One isoleucine, on a helix of our target, has binder side chains closing in on it from two helices. That target is an ArsC family reductase from a Xanthomonadales bacterium, and we begin with an 82-residue minibinder.

Here is the target: MKIFGIKNCDKIKKTILWCAQNQRMCYFHDYRVDGTDEELLNHFLKQHPLEELINKKSTTWRNLSDHEKSNLNKNLVINNPTLLIRPIVENNGEITIGFFPEKW

And the starting design: NVKEEILEILKEYAKKQPSIAKKIFEDEELAKAFKKMGEVYSEKFKEKGFSEEEKIAFVLLAIYLIEFDDMSLGQKLLRLVQ

Predicted complex (target, then binder):
């Protein structure tokens, strides 16, 4: 089970504790430390449209210009990885957006 | 030796254990995680020869590190016992 997000985010801590309580082998990928590139985004985009990957409640999203919001693209996300929802979870090839332990 | 590595980490936090326990038991969700993890890891600790006291210390510290301190070290503890 692979967890994508930001280190020390509350939802990431919750997901890791869930893994511990359910004896799941979990691997963590930090969007900033481990990187966010086009290959990673293309991997998510196979199952989810770009709009579903975006945390519109983030200050990063709110600080975007109207032009940037209207022209959301992969390069904008690569340059601003804190736009991404956390957690994103990959389990047995299925990618879920957000904390949904019933699907894991 | 995996047991020795776990015990060294527990020893580093031994003086903090009362305050760690307080922070965990004050939080309803963390207290539930403590009880659940105590059940889940019970057989692993018996197989590896850890005492009940050492099991309690391990679970408290793992939760504390993940939630409040060094998440990477908390994950390391969990990997070492699995």
């Amino acid at each position: 089970m692979k967890i994508f997000g930001i280190k020390n985010c509350d939802k990431i801590k919750k997901t890791i504790l869930w893994c511990a309580q359910n004896q799941r082998m979990c691997y963590f990928h930090d969007y900033r430390v481990d990187g966010t590139d086009e290959e990673l985004l293309n991997h998510f985009l196979k199952q989810h449209p770009l709009e579903e990957l975006i945390n519109k409640k983030s200050t990063t999203w709110r600080n975007l210009s109207d032009h940037e919001k209207s022209n959301l693209n992969k390069n904008l996300v690569i340059n601003n990885p804190t736009l991404l929802i956390r957690p994103i979870v990959e389990n047995n090839g299925e990618i879920t957006i957000g904390f949904f332990p019933e699907k894991w | 030796n995996v047991k020795e590595e776990i015990l060294e980490i527990l020893k580093e936090y031994a003086k903090k254990q009362p305050s760690i326990a307080k922070k965990i038991f004050e939080d309803e969700e963390l207290a539930k995680a403590f009880k659940k993890m105590g059940e889940v890891y019970s057989e692993k600790f018996k197989e590896k020869g850890f005492s009940e006291e050492e099991k309690i210390a391990f679970v408290l510290l793992a939760i504390y590190l993940i939630e409040f301190d060094d998440m990477s070290l908390g994950q390391k503890l969990l990997r070492l016992v699995q």

The isoleucine is target I16. Binder helices 3 and 4 meet it, while helix 2 lies against target A20, Q21 and Q23. Nobody has measured binding here: every structure and outcome comes from a prediction model. Each change is in the binder, and the residues it touches are the target's.

## Candidate 1

We begin with M37->V + V40->N + M71->W. In helix 2, M37 touches A20 and Q21, and V40 touches Q23; in helix 4, M71 reaches K7, I12, I16 and F28. The variant behaves in the model as a severely compromised binder. No reliable complex emerges, so we cannot trace the damage.

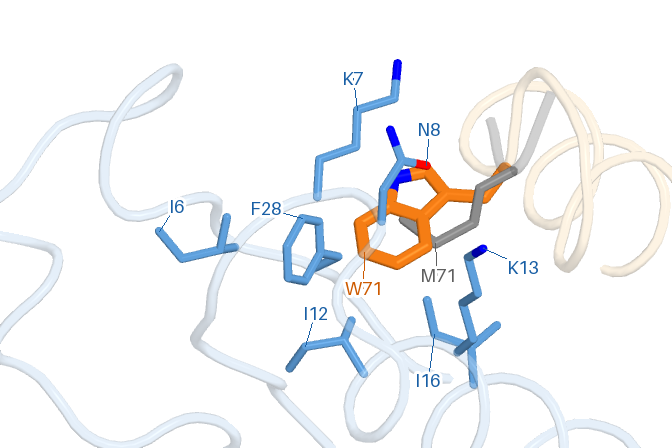
M71->W near target K7, I12, I16 and F28, with the old side chain gray, the new one orange and the target blue. These views use one predicted model apiece and draw its polar contacts as dashes; only those that persist from model to model count as bonds in the text.

## Candidate 2

K48->L replaces a helix 2 lysine with no lasting target contact. Predicted affinity turns out higher, making this the running best. Leucine stays off the target too, but binder Y41 now packs against A20. Perhaps leucine, a good helix former, steadies helix 2.

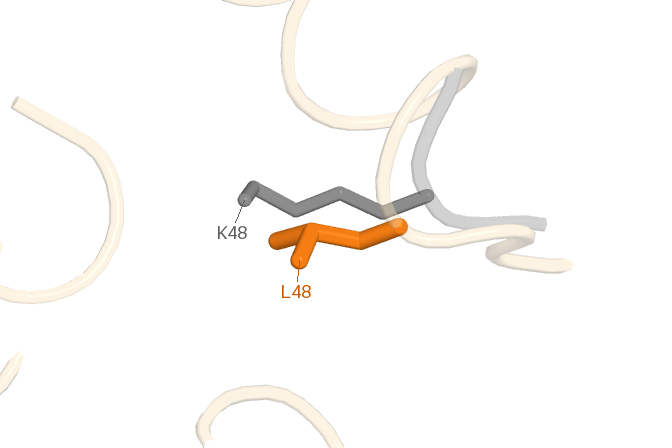
K48->L, with no target residue close enough to draw.

## Candidate 3

Now take L30->V + K36->R + E67->H. In helix 2, L30 grazes L17 and K36 touches Q21; in helix 3, E67 has a backbone hydrogen bond with K13. This variant is predicted to bind far less avidly than the running best. R36 and H67 preserve their contacts, and H67 adds packing, while binder V30 and A33 lose L17. Helix 2 may be seated less well.

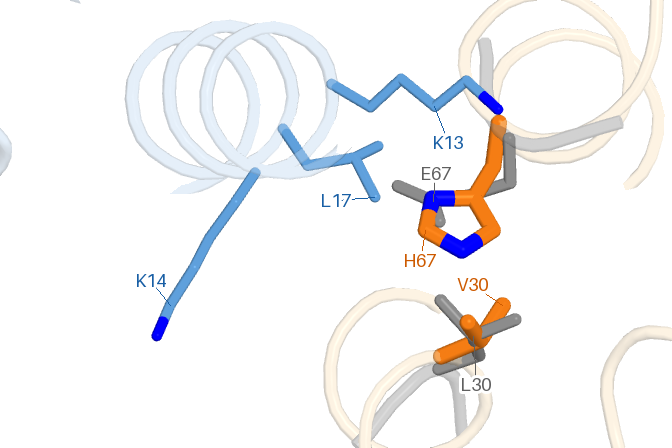
E67->H and L30->V near target K13, K14 and L17.

## Candidate 4

F68->Y adds a hydroxyl to a helix 3 residue that stays clear of the target. The modelled variant is equivalent to the running best, so we keep phenylalanine. Tyrosine finds no partner either, which probably explains the indifference.

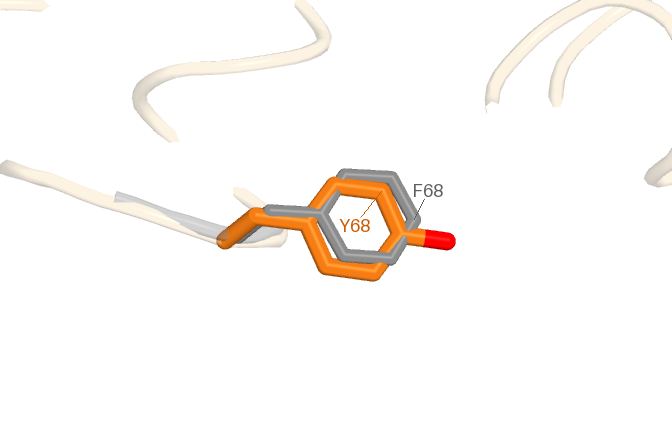
F68->Y, with no target residue within drawing range.

## Candidate 5

V40->D + I66->F + Q82->H alters contacts with Q23, I16 and M25, from helix 2, helix 3 and the binder's tail respectively. Computed affinity turns out far lower, with no dependable binding arrangement. A charge at 40 or a bulky ring at 66 could be responsible.

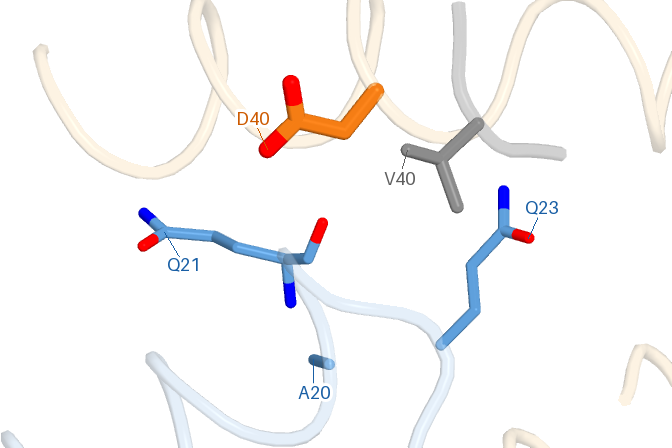
V40->D near target A20, Q21 and Q23.

## Candidate 6

M71->I, alone, replaces the methionine spanning K7, I12, I16 and F28. We expect this variant to bind less avidly than the running best. Isoleucine keeps K7 and I16 but loses I12 and F28; on this background, its shorter reach seems costly.

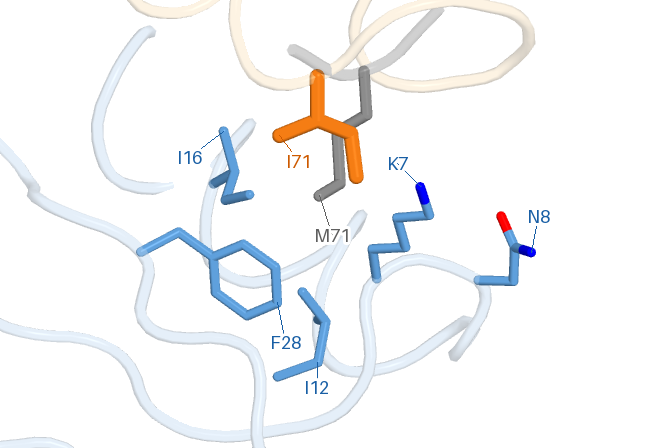
M71->I near target K7, I12, I16 and F28.

## Candidate 7

Next comes L10->I + A62->V + Q75->L. L10 in helix 1 and A62 in helix 3 lie off the interface; Q75 in helix 4 rests on I16. The model gives us an improved binder, and we carry all three forward. Only L75 touches the target, still at I16. A nonpolar partner plausibly suits that isoleucine, though the other changes may help the fold.

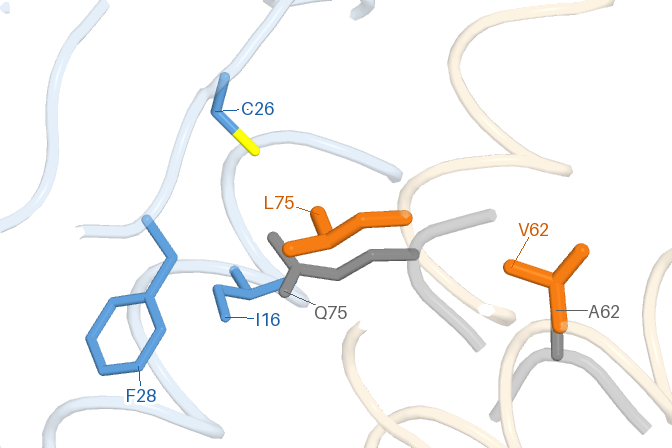
Q75->L and A62->V, with target I16, C26 and F28.

## Candidate 8

Consider M37->F + M71->I + R79->K. M37 covers A20 and Q21, M71 its usual patch plus K13, and R79, in helix 4, touches Y27. Predicted affinity falls sharply. K79 keeps Y27, but I71 gives up I12 and K13, and binder F37 and A33 both lose Q21. A rigid ring may displace helix 2.

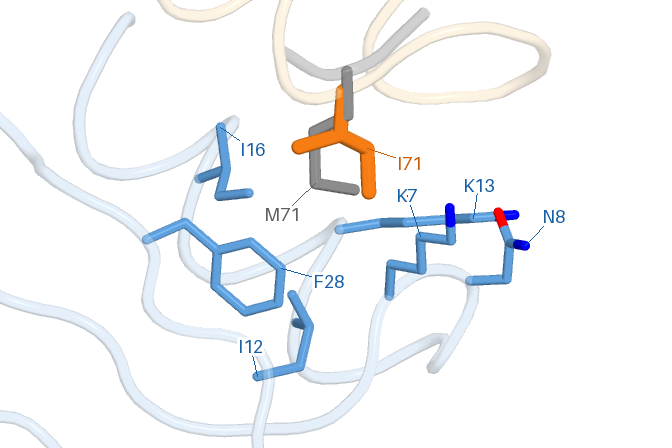
M71->I near target K7, I12, K13, I16 and F28.

## Candidate 9

A33->Q + K36->Y + V40->A reworks helix 2, where A33 meets L17 and Q21, K36 meets Q21, and V40 meets Q23. Binding is predicted to be much less avid than the running best's. Yet all three keep their partners, and Q33 even hydrogen-bonds to Q21. Binder M37 loses Q21, but the contacts hardly explain so large a drop.

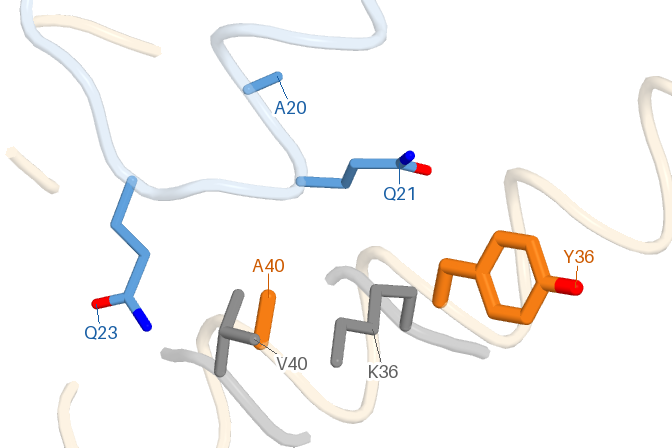
V40->A and K36->Y near target A20, Q21 and Q23.

## Candidate 10

We return to M71->I alone, now with L75 present and methionine touching K7, I12, K13, I16 and F28. The variant models as equivalent to the running best, which stays. Again isoleucine holds only K7 and I16, so the price of shortening this side chain apparently depends on its surroundings.

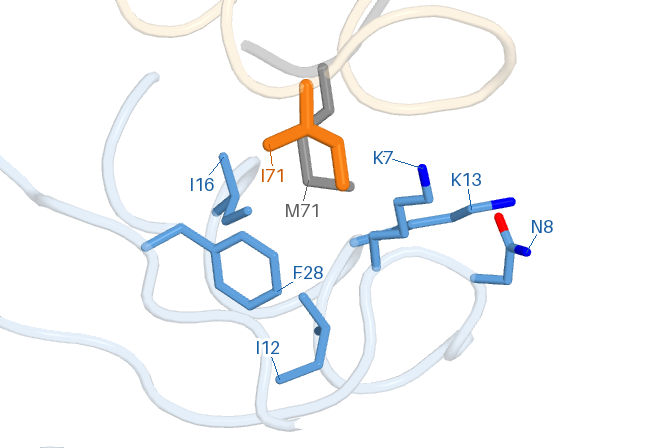
M71->I beside target K7, I12, K13, I16 and F28.

## Candidate 11

M71->I + S72->N + L75->I is all helix 4: M71 has that same broad patch, S72 no steady partner, and L75 just I16. Computed affinity turns out higher, giving a new running best. I71 retreats to I16, N72 brushes F28, and I75 spans I16, C26 and F28. Since M71->I alone was neutral, the gain probably involves its companions, perhaps through I75 bridging the target's helix and strand.

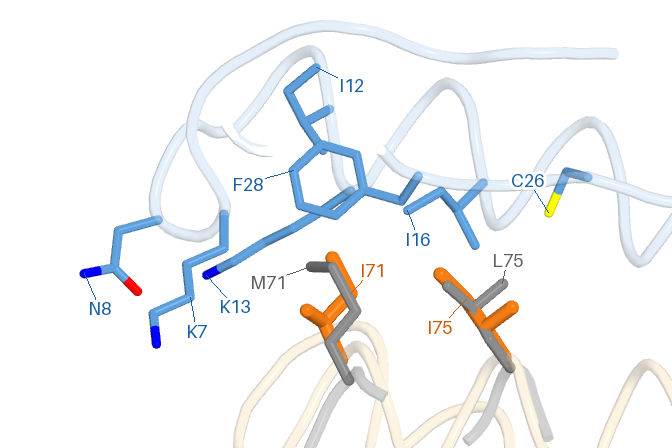
M71->I and L75->I near target I16, C26 and F28.

## Candidate 12

In E29->Y + K32->N + E67->N, helix 2's E29 has no steady partner, K32 skims Q21, and E67 has its backbone bond with K13. This variant is predicted to bind about as well as the running best, and we leave it behind. Y29 picks up K14 and L17, while the others keep their contacts. Extra packing need not pay.

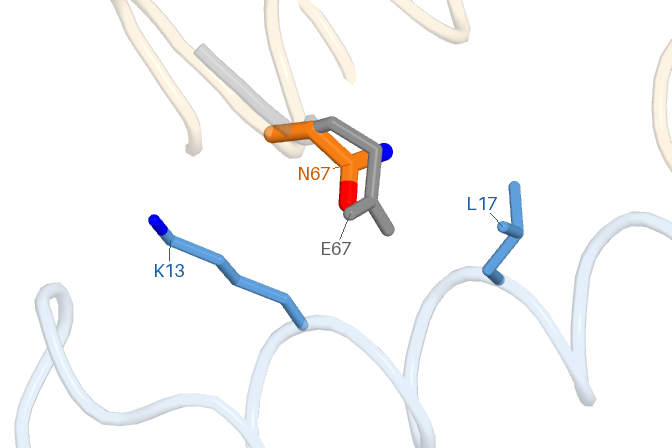
E67->N near target K13 and L17.

## Candidate 13

Now I63->W + E67->T + R79->F. I63, in helix 3, grazes L17; E67 bonds with K13; R79 touches M25 and Y27 and hydrogen-bonds to C26's backbone. The prediction is a badly compromised binder. W63 still only grazes L17, the hydrogen bonds at 67 and 79 vanish, and binder M37 leaves A20 and Q21. Phenylalanine cannot donate a side-chain hydrogen bond, which may contribute.

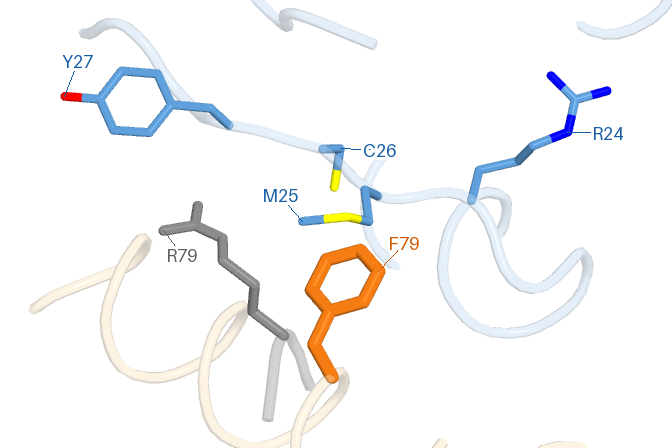
R79->F near target R24, M25, C26 and Y27.

## Candidate 14

E67->R + R79->N + V81->I revisits the K13 and C26 hydrogen bonds, along with a helix 4 valine off the interface. Predicted affinity rises, and this becomes the running best. Both bonds survive, although R67 puts positive charge near K13, N79 loses Y27, and I81 touches nothing on the target. Binder I66, L78 and Q82 gain L17, C19 and Q23 respectively. Compact asparagine may let helix 4 settle closer, but we haven't isolated it.

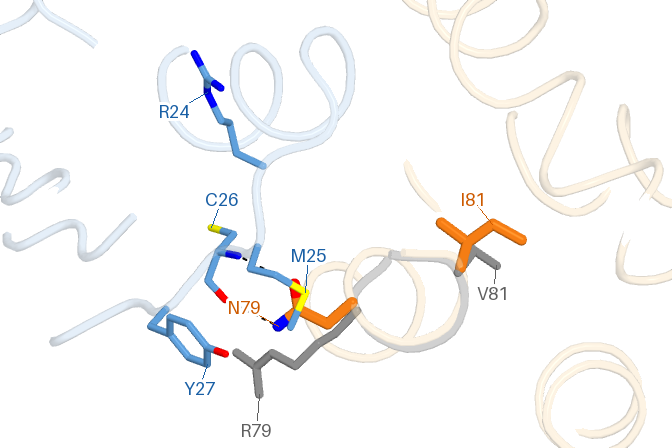
R79->N and V81->I, with target R24, M25, C26 and Y27.

## Candidate 15

Take V40->I + N79->Y + Q82->N. V40 bonds with Q23, while N79 and Q82 touch M25 and bond to the backbones of C26 and R24. We expect less avid binding than with the running best. Packing largely remains, but all three hydrogen bonds disappear, a plausible cause.

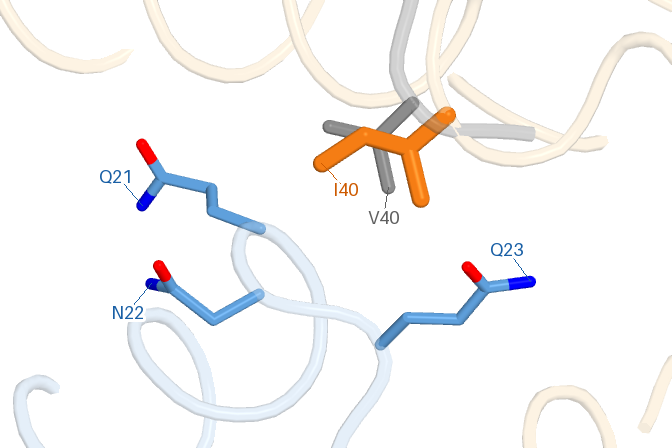
V40->I near target Q21, N22 and Q23.

## Candidate 16

K36->L + I63->T + R67->E changes the residues meeting Q21, L17 and K13 respectively. The modelled variant is a compromised binder. L36 keeps Q21 and E67 keeps its backbone bond, but T63 loses L17 and binder A33 shifts from Q21 to L17. Relieving the like charges evidently isn't enough; the lost nonpolar contact at 63 may matter more.

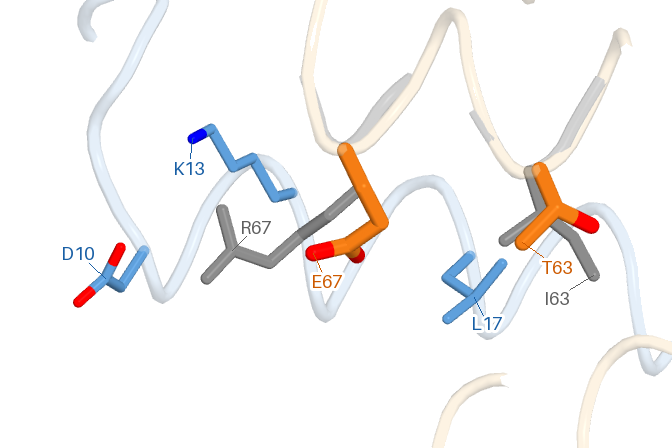
R67->E and I63->T near target D10, K13 and L17.

## Candidate 17

L30->Y + A33->Y + I71->F puts rings where L30 skims L17, A33 touches Q21 and I71 touches I16. Computed affinity turns out far lower. Y30 leaves the target, Y33 adds L17, and F71 recovers methionine's whole patch. Those gains don't explain the fall, though crowding is possible.

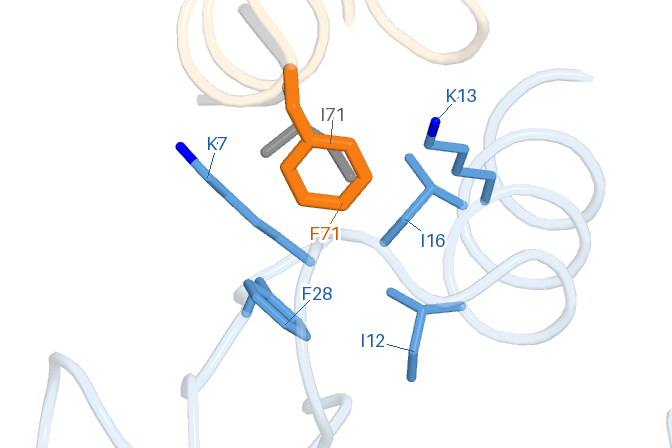
I71->F near target K7, I12, K13, I16 and F28.

## Candidate 18

K36->E + I63->S + N79->Q alters the contacts with Q21, with L17, and with M25 and C26. The variant is predicted to bind far less avidly than the running best, and no trustworthy complex forms. Serine's polarity at 63 is one suspect among three.

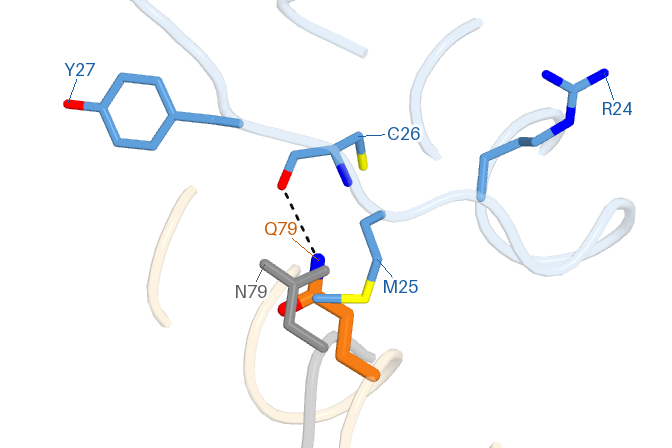
N79->Q near target R24, M25, C26 and Y27.

## What this target wants

Our best design is candidate 14, with a confidently modelled interface and far better predicted binding than the start. It carries L10->I + K48->L + A62->V + E67->R + M71->I + S72->N + Q75->I + R79->N + V81->I.

Its sequence is: NVKEEILEIIKEYAKKQPSIAKKIFEDEELAKAFKKMGEVYSEKFKELGFSEEEKIAFVLLVIYLIRFDDINLGIKLLNLIQ

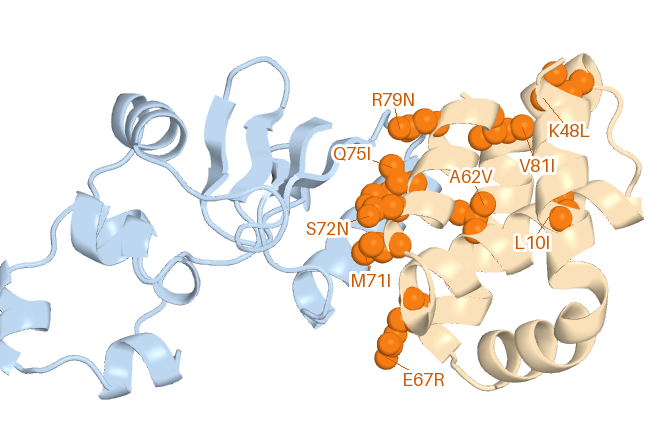
The final complex, with the target pale blue, the binder pale orange and side chains that differ from the start as orange spheres.

The predictions favor medium-sized nonpolar side chains at the center: binder I63, I66, I71 and I75 over target I16 and L17, with I75 reaching C26 and F28, and L78 on C19 and A20. At the edge, they favor amides, with binder N79 and Q82 hydrogen-bonding to the backbones of target C26 and R24. Binder position 67 appears to accept either charge, or asparagine, while keeping its backbone bond with K13.

Along helix 2, they favor retaining binder A33, K36, M37, V40 and Y41 against target A20, Q21 and Q23, with leucine at 48 away from the interface. They lean against new aromatic rings at binder 33, 37, 71 and 79, and polar residues at 40 and 63, although each was tried only alongside other changes.